# Designing an antibody Fv against a DUF2007 domain-containing protein

The target was a DUF2007 domain-containing protein from Flavobacteriaceae: MTDSNFIKVYTGNFAVVKRIAIELNALDINPIIKDQSESAILGGFGGTLAPDFQEVFVHEDELERATEIINKVTKELKS

The starting Fv, numbered sequentially along each chain: VH: QVQLQQSGTELKKPGASVKISCKATGYDSKYYTSEWIKQRPGHGLEWIGEIFAPTDNENYNENFKGKATFTANTSSNTVYMQLSSLTSEDSAVYYCARLPAKTYEKYWGQGTLVTVSA VL: DIVMTQSQKFMSTSVGDRVSVTCKASQNVENDLAWYQEKPGQSPKTLIYSATNRQSGVPDRFTGSASGTDFTLTITNVQSEDLAEYFCQQLYVIPYTFGGGTKLEIK

Backbone model:
């Protein structure tokens, strides 16, 4: 099993991704979250950082279920 | 084989808008990210943004926020990019590209020439 | 933004030669790097994805390699149809930036 079996299904801000991960975990879906909050340029420094995006990857076998959950979460946030 | 067919050449006046389509055909799933790329002679390639239609997830290069807007019609396997408030700087070839869900291989459309002139 | 630098804008070579096109990322991009070929009058085609993997239908004479933030597209046994511009793109963080391109001329 390789990382090539994981598909990006969402890119967005930390708060939205955290909620998505919580909802996926509740259904026993364990996404890989690619955290971009620590850029190599800014590593080790406690200064001000722009908000970073995070990427959500799920296994190809979980695509349908995962995208349904993501749509539910994002639809709630559009209200 | 995955093939991306873009809509044809557009001739527009400044201030108008244009909507470019990109339809995928072949043995591909609906779980793919579609990307849009701008190419002007002498300016190289610029990534405009992406859309993942199954979650309606759109991300834009900051330089194109307010200029480009993505939409999708999943039943026809087609994505669209609208460019608003056209200026001569928007004259370019625009490509769509797709990264299928089960591979990391990217496929490119044939390009759409947009020309903006008085 | 991550800057992708292709320091050689033009390269000239001969049929049968070996040539290397380089691309340097301004920061770590893992192996999330692609190489594209744009022949005159044609749309870009993907040659290499994930830094080292050939896309289907790409000849064995095209090879991608990576060392840290330095990426190389190597073309062995150069053919006349390899006349093109070659671009790298990082696919690690948004915006997914391209290198400035390298035009390969075949003598």
């Amino acid at each position: 099993m390789t990382d090539s079996n994981f598909i990006k299904v969402y890119t967005g801000n930390f708060a939205v991704v955290k909620r998505i991960a919580i909802e996926l975990n509740a259904l026993d879906i364990n996404p890989i979250i690619k955290d971009q909050s620590e850029s190599a340029i800014l590593g080790g420094f406690g200064g001000t950082l722009a908000p970073d995006f995070q990427e959500v990857f799920v296994h190809e076998d979980e695509l349908e279920r995962a995208t349904e959950i993501i749509n539910k979460v994002t639809k709630e946030l559009k209200s | 084989q995955v093939q991306l067919q873009q809509s044809g050449t557009e001739l527009k006046k400044p201030g108008a808008s244009v909507k470019i389509s990109c339809k995928a055909t072949g043995y591909d799933s609906k779980y793919y990210t579609s990307e849009w790329i701008k190419q002007r002679p002498g300016h190289g390639l610029e990534w405009i943004g992406e859309i993942f239609a199954p979650t309606d997830n759109e991300n834009y290069n900051e330089n194109f926020k307010g200029k480009a807007t993505f939409t999708a019609n999943t039943s026809s396997n087609t994505v669209y990019m609208q460019l608003s408030s056209l200026t001569s700087e928007d004259s370019a070839v625009y490509y769509c590209a797709r990264l299928p869900a089960k591979t990391y291989e990217k496929y490119w459309g044939q390009g759409t020439l947009v020309t903006v002139s008085a | 933004d991550i800057v992708m630098t292709q320091s050689q804008k033009f390269m000239s070579t001969s049929v049968g030669d070996r040539v290397s096109v380089t691309c340097k990322a301004s920061q770590n991009v893992e192996n999330d790097l692609a190489w594209y070929q744009e022949k005159p009058g044609q749309s870009p085609k993907t040659l290499i994805y994930s830094a080292t993997n050939r896309q289907s239908g790409v000849p064995d004479r095209f090879t991608g390699s990576a060392s840290g933030t330095d990426f190389t597209l190597t073309i062995t046994n150069v053919q006349s149809e390899d006349l093109a511009e070659y671009f790298c793109q990082q696919l690690y963080v948004i915006p997914y930036t391209f290198g400035g391109g390298t035009k390969l001329e075949i003598k």

All structures and changes in binding were predicted by computation, and none was confirmed by measurement.

## The heavy-chain loops and the target lysines

Trial 1 put leucine in place of heavy-chain Phe52, isoleucine in place of Pro54, arginine in place of Asn59 and aspartate in place of Tyr104. This variant was predicted to engage the target far less strongly than the starting design, the running best. In CDR-H2, Phe52 had rested on target Val9, Pro54 on Thr67, and Asn59 had hydrogen-bonded to the Thr11 backbone; Tyr104 in CDR-H3 had no steady partner. No reliable pose emerged, so the new contacts were unknown.

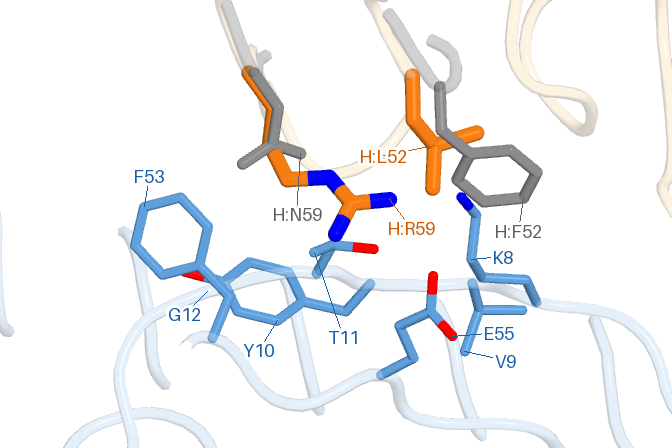
Heavy-chain Leu52 and Arg59 overlaid on the earlier pose near target Val9 and Thr11, with old side chains gray, new ones orange and target residues blue. These views use one predicted model apiece and draw its polar contacts as dashes; the text goes by what most predictions agree on, which may be fewer bonds.

Trial 2 placed tryptophan at heavy-chain Tyr104, with asparagine in place of light-chain Asp32, phenylalanine in place of Ile94 and tryptophan in place of Tyr96. Predicted binding stayed about the same. In a shifted pose, Trp104 reached target Asp3, Asn32 hydrogen-bonded to Lys34 where a salt bridge had been, and Phe94 met Phe53 instead of Thr11. Trp96 traded hydrogen bonds to target Lys8 and Glu55 for packing against Gln36 and Glu55. Added aromatic surface may have offset the polar losses.

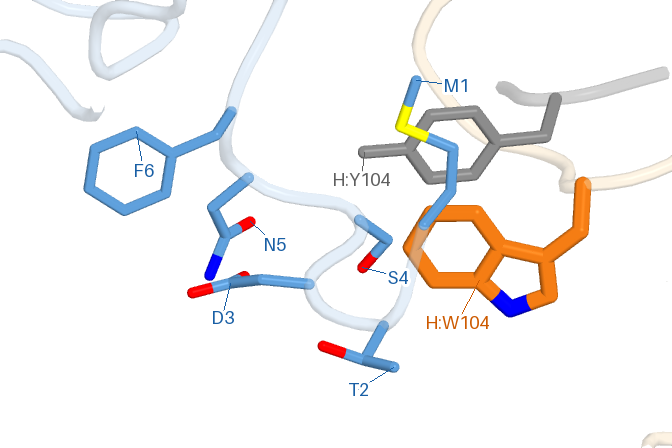
Tryptophan in place of heavy-chain Tyr104, near target Met1 and Asp3.

Trial 3 put leucine in place of both heavy-chain Tyr31 and Glu50, tryptophan in place of Asp56 and glycine in place of Tyr104. As a result, much predicted affinity was lost. Tyr31 in CDR-H1 had covered target helix residues Leu63 and Thr67, while Glu50 and Asp56 had formed salt bridges with Lys8 and Lys78. Hydrophobic replacements could not pair with those lysines, but the variant's placement was too uncertain to identify the cause.

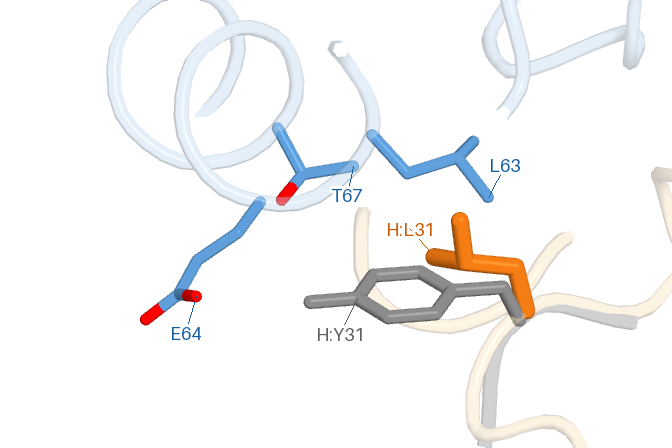
Heavy-chain Leu31 overlaid on the earlier pose beside target Leu63, Glu64 and Thr67.

Trial 4 combined alanine in place of heavy-chain Ser34, arginine in place of Phe52 and isoleucine in place of Leu99 with tyrosine in place of light-chain Asp32. The computed effect on binding was roughly neutral. Arg52 kept contact with target Val9 and hydrogen-bonded to Thr11, but brought positive charge near Lys8. Tyr32 left target Lys34 for Met1 and Thr2; positions 34 and 99 stayed without steady partners. The pose shifted, breaking the heavy-chain Glu50 salt bridge and hydrogen bonds from Pro54 and Thr55, so gains and losses perhaps cancelled.

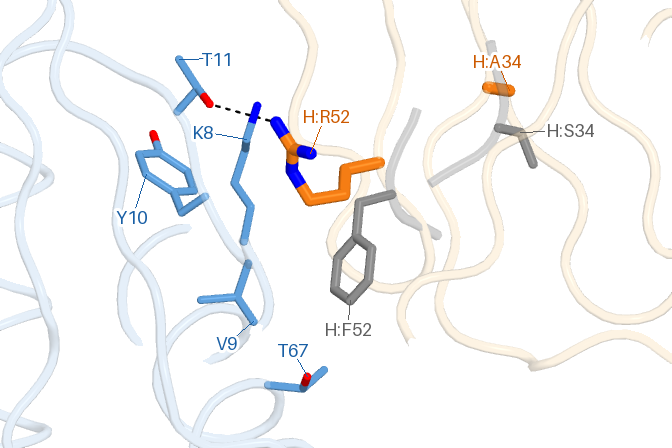
Heavy-chain Arg52 and Ala34, with target Lys8, Val9 and Thr11.

Trial 5 put histidine in place of heavy-chain Glu50 and phenylalanine in place of light-chain Gln27. The variant was predicted to engage the target about as strongly as the running best. His50 gave up the salt bridge to target Lys8 and only grazed Thr11. In CDR-L1, Gln27 had brushed target Ser39 and Ala40, whereas Phe27 lay against Ser39 and Leu49. Either the bridge was worth little or the new packing compensated.

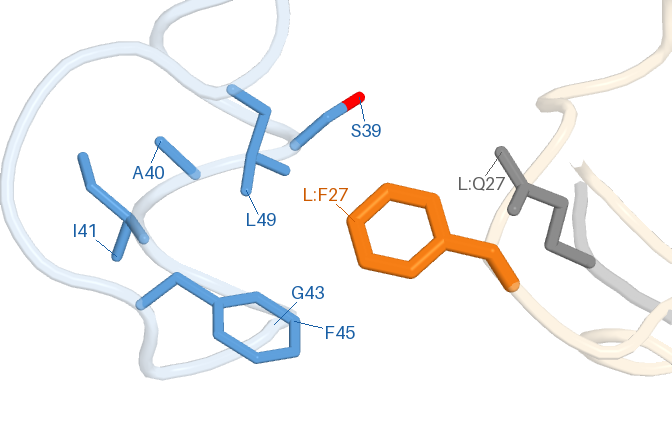
Phenylalanine in place of light-chain Gln27, near target Ser39 and Leu49.

## The target helix and neighboring strand

Trial 6 put leucine in place of heavy-chain Pro54 and arginine in place of Tyr104. With these in place, the binder was expected to bind worse. Pro54 had touched target Thr67 and hydrogen-bonded through its backbone to Asn71, while Tyr104 lacked a steady contact. Proline restricts backbone motion and may have shaped CDR-H2 for this helix, although no dependable pose was available to check that.

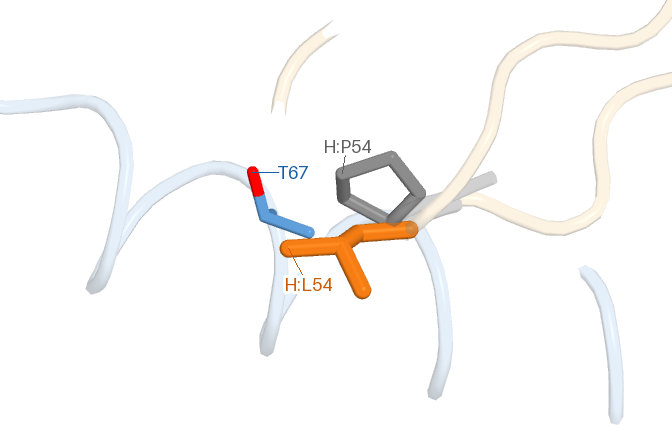
Leucine in place of heavy-chain Pro54, beside target Thr67.

Trial 7 put tyrosine in place of both heavy-chain Glu50 and Thr55, methionine in place of light-chain Gln27 and serine in place of Val93. Predicted affinity fell sharply. Glu50 had paired with target Lys8, Gln27 had been peripheral, and Val93 in CDR-L3 had leaned on Gln36. Thr55 had linked strand and helix, hydrogen-bonding to the target Val9 backbone while touching Thr67 and Ile70. Tyrosine was plausibly too bulky there, but the complex could not be modelled reliably.

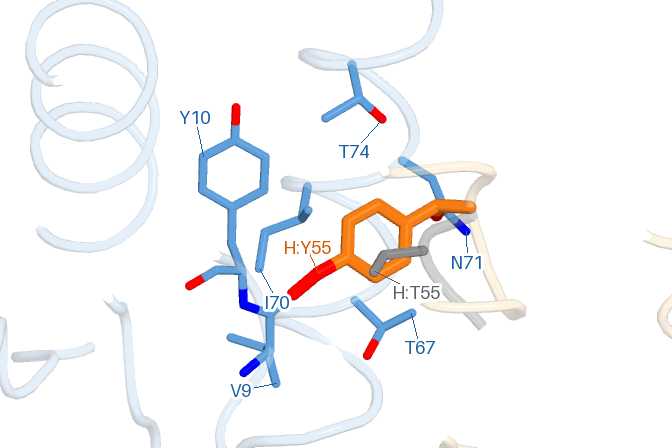
Tyrosine in place of heavy-chain Thr55, among target Val9, Thr67 and Ile70.

Trial 8 put phenylalanine in place of heavy-chain Tyr31 and isoleucine in place of Phe52. The predicted effect on binding was detrimental, and the pose became uncertain. The old rings had covered target Leu63, Thr67 and Val9. Both replacements were hydrophobic, which suggested that hydrophobicity alone was insufficient: the missing hydroxyl, the branched shape or both may have mattered.

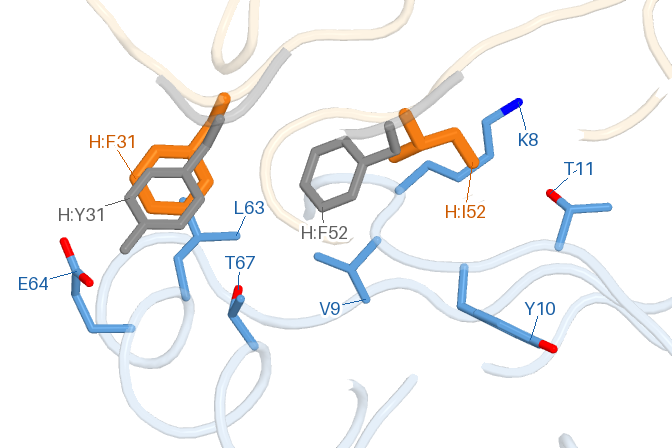
Heavy-chain Phe31 and Ile52, with target Val9, Leu63 and Thr67.

Trial 9 combined isoleucine in place of heavy-chain Tyr31, threonine in place of Pro54 and leucine in place of Asn57 with serine in place of light-chain Gln27. The variant was predicted to engage the target far less strongly than the running best, and had no trustworthy pose. Besides altering the helix contacts of Tyr31 and Pro54, it removed Asn57, which had lain against target Tyr10 and Thr11 and hydrogen-bonded to the Thr11 backbone. Leucine's side chain could not supply that bond.

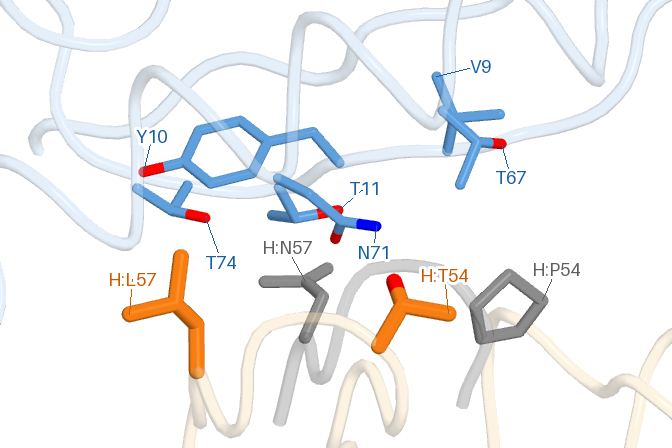
Heavy-chain Leu57 and Thr54, near target Tyr10, Thr11 and Thr67.

## The light-chain loops around target Lys34 and Gln36

Trial 10 put glycine in place of heavy-chain Asn59 and methionine in place of light-chain Asp32. With this pair, the binder was expected to bind far worse, and its position was unresolved. The hydrogen bond to the target Thr11 backbone and the salt bridge to Lys34 both lost their side chains. Since trials 2 and 4 had tolerated losing that bridge, Asn59 was the likelier cause, though it was not isolated.

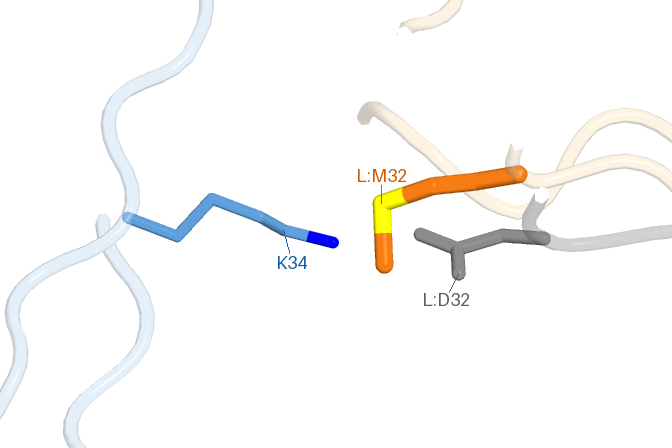
Methionine in place of light-chain Asp32, beside target Lys34.

Trial 11 put glycine in place of light-chain Glu30 and lysine in place of Tyr92. As a result, much predicted affinity was gained, and this variant became the running best, with both substitutions carried forward. Position 30 had no steady contact before or after. Tyr92 had lain against target Lys34 and hydrogen-bonded to it through the backbone. Lys92 instead hydrogen-bonded to the target Asp35 backbone and engaged Gln36 through packing and its own backbone.

Elsewhere, the light-chain Ile94 backbone bonded to target Gln36, heavy-chain Thr55 settled against Val9, and heavy-chain Lys102 formed a salt bridge with Glu60. The heavy-chain Glu50 bridge disappeared, as did some packing by Tyr31 and Asn59. A flexible lysine may have let CDR-L3 sit better along this polar stretch, but Gly30 could also have contributed.

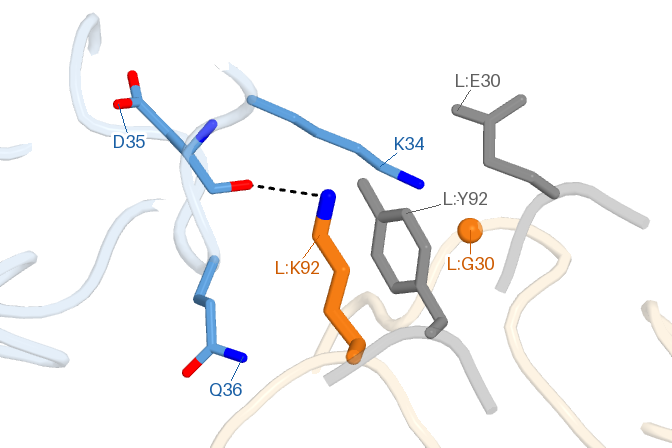
Light-chain Lys92 and Gly30, with target Lys34, Asp35 and Gln36.

## CDR-H2 along target Val9 to Thr11

Trial 12 put glutamine in place of heavy-chain Phe52, leucine in place of both Asn57 and Asn59, and asparagine in place of light-chain Ile94. The computed effect on binding was strongly detrimental, with no credible pose. Polar side chains replaced those touching target Val9 and Phe53, and nonpolar ones replaced those bonding to the Thr11 backbone. This reversal probably mismatched the surface.

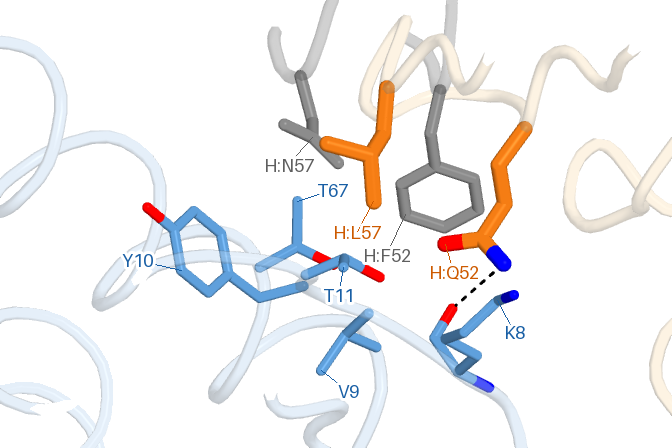
Heavy-chain Leu57 and Gln52, along target Val9, Tyr10 and Thr11.

Trial 13 combined isoleucine in place of heavy-chain Glu50, tyrosine in place of Phe52 and leucine in place of Ala101 with valine in place of light-chain Ile94. The variant was predicted to engage the target far less strongly than the running best. Glu50 had only skimmed target Thr11, while Phe52, Ala101 and Ile94 had met Val9, Ile7 and Phe53 respectively. The size changes may have spoiled the fit, but no firm pose showed how.

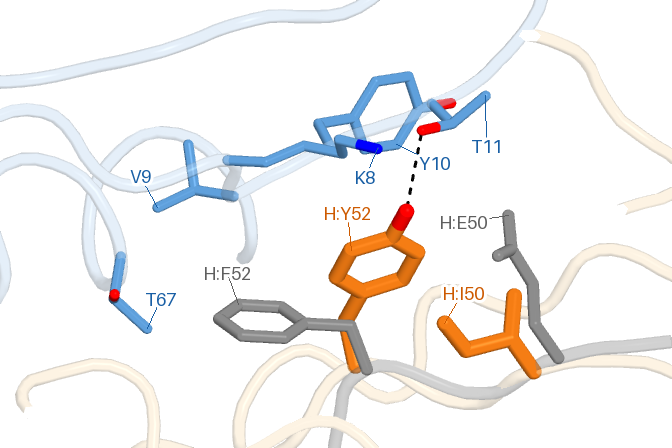
Heavy-chain Tyr52 and Ile50, near target Lys8, Val9 and Thr11.

Trial 14 put tyrosine in place of heavy-chain Glu50 and leucine in place of Phe52. With these in place, predicted binding was far worse and the placement unreliable. Glu50 had little contact to lose, so the likely problems were added bulk there or poorer coverage of target Val9 by leucine. Each substitution had appeared in an earlier weakened variant, leaving both suspect.

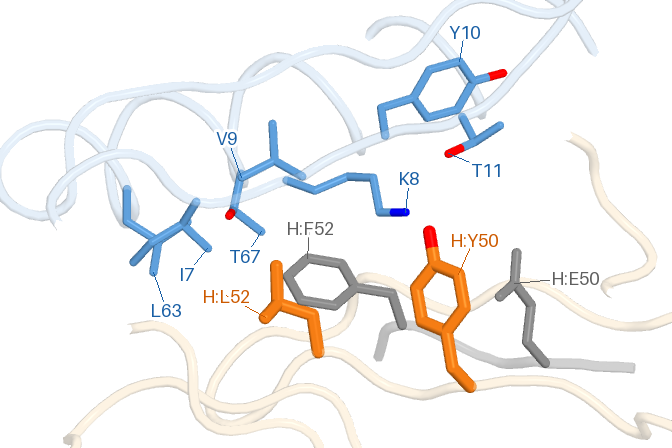
Heavy-chain Leu52 and Tyr50, near target Lys8, Val9 and Thr11.

Trial 15 put tyrosine in place of heavy-chain Phe52, alanine in place of Thr55, phenylalanine in place of Asn59 and histidine in place of light-chain Tyr96. Predicted affinity was lost. In a shifted pose, Tyr52 kept target Val9 and hydrogen-bonded to Thr67, Ala55 moved to Ile70, Asn71 and Thr74, and Phe59 lay against Thr11 and Phe53. Position 96 switched its hydrogen bond from target Gln36 to Glu55. The bonds from positions 55 and 59 to the target strand's backbone vanished, along with the heavy-chain Lys102 salt bridge, apparently outweighing the new contacts.

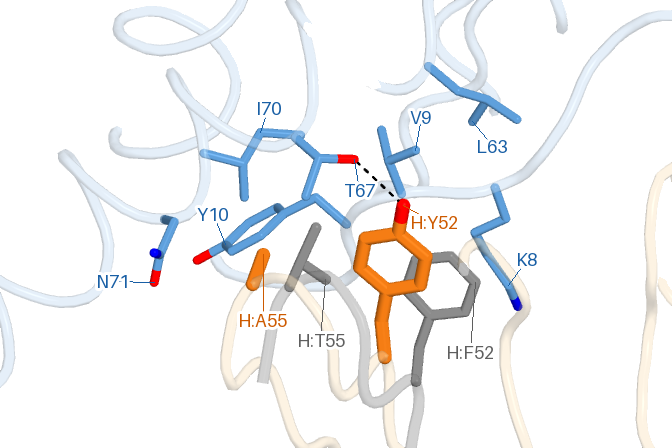
Heavy-chain Ala55 and Tyr52, with target Val9, Thr67, Ile70 and Asn71.

## CDR-L1 and the heavy-chain loops

Trial 16 put valine in place of heavy-chain Phe52 and glutamine in place of light-chain Asp32. The predicted effect on binding was strongly detrimental, leaving no convincing pose. Glutamine could not keep the salt bridge to target Lys34, but neutral asparagine had been tolerated there. Suspicion therefore fell on valine, which may have been too short to cover target Val9.

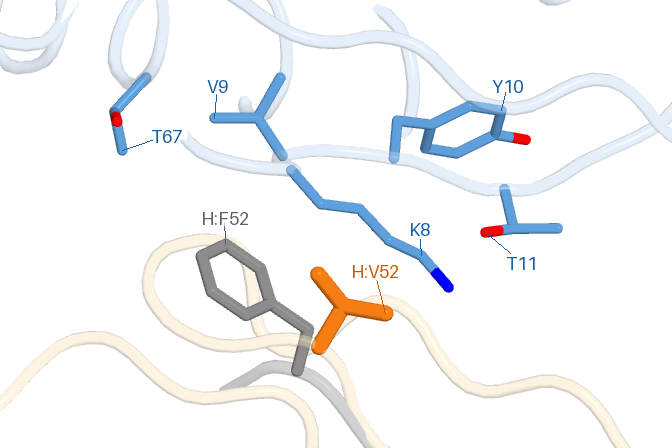
Valine in place of heavy-chain Phe52, near target Val9.

Trial 17 put arginine in place of heavy-chain Tyr31, alanine in place of Glu50, tyrosine in place of Phe52 and proline in place of Asn59. The variant was predicted to engage the target far less strongly than the running best. The old residues had touched target Leu63, Val9 and Thr11. Arginine brought charge to a hydrophobic contact, and proline could not donate a hydrogen bond to the Thr11 backbone. Without a settled pose, these remained possible explanations only.

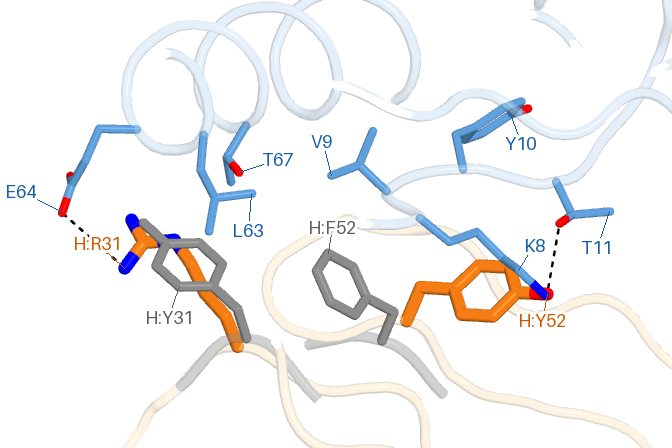
Heavy-chain Arg31 and Tyr52, with target Val9, Leu63 and Thr67.

Trial 18 combined alanine in place of heavy-chain Ser34 and asparagine in place of Pro100 with glutamate in place of light-chain Asp32 and histidine in place of Gln55. With these in place, the binder was expected to bind far better, and all were kept in the new running best. Glu32 gave up the salt bridge to target Lys34 and merely brushed Met1; the other positions had no steady contact before or after. Heavy-chain Ala101 left target Ile7, but the Thr55 backbone bonded to Thr74, and Asp56 added packing and a backbone hydrogen bond to Lys78. Local contacts did not explain the gain, which may have come from indirect reseating of CDR-H2.

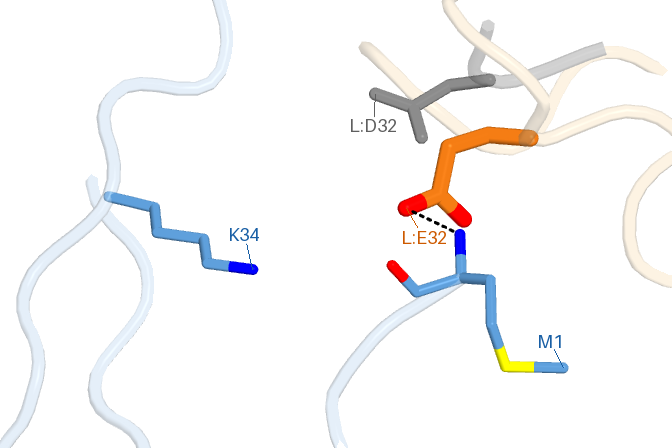
Glutamate in place of light-chain Asp32, with target Met1 and Lys34.

## What the target wanted from a binder

The best design overall came from trial 18 and retained the substitutions of trial 11: VH: QVQLQQSGTELKKPGASVKISCKATGYDSKYYTAEWIKQRPGHGLEWIGEIFAPTDNENYNENFKGKATFTANTSSNTVYMQLSSLTSEDSAVYYCARLNAKTYEKYWGQGTLVTVSA VL: DIVMTQSQKFMSTSVGDRVSVTCKASQNVGNELAWYQEKPGQSPKTLIYSATNRHSGVPDRFTGSASGTDFTLTITNVQSEDLAEYFCQQLKVIPYTFGGGTKLEIK

Its interface was confidently modelled, and its predicted binding was far stronger than that of the starting design.

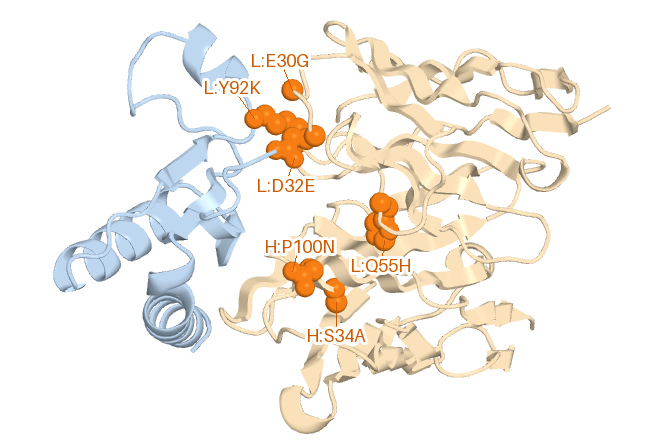
The whole final complex, with the target pale blue, the binder pale orange and side chains that differ from the start as orange spheres.

The predictions favored an intact CDR-H2 spanning the target's strand and helix. In the heavy chain, this meant phenylalanine at 52 over target Val9, proline at 54 against Thr67, and a small hydrogen-bonding threonine at 55. Asparagines at 57 and 59 bonded to the target Thr11 backbone, and acidic residues at 56 and 58 paired with Lys78. Heavy-chain Tyr31 covered target Leu63 and Thr67, while Lys102 paired with Glu60.

In the light chain, the predictions favored CDR-L3 gathered around target Gln36, with lysine at 92, hydrophobic residues at 93 and 94, and a hydrogen-bonding tyrosine at 96. The starting salt bridges to target Lys8 and Lys34 appeared dispensable.

The predictions disfavored variants with aliphatic residues at heavy-chain 52, or with replacements at heavy-chain 31, 54, 55, 57 or 59. Because substitutions always came in groups, these preferences were inferences rather than isolated effects.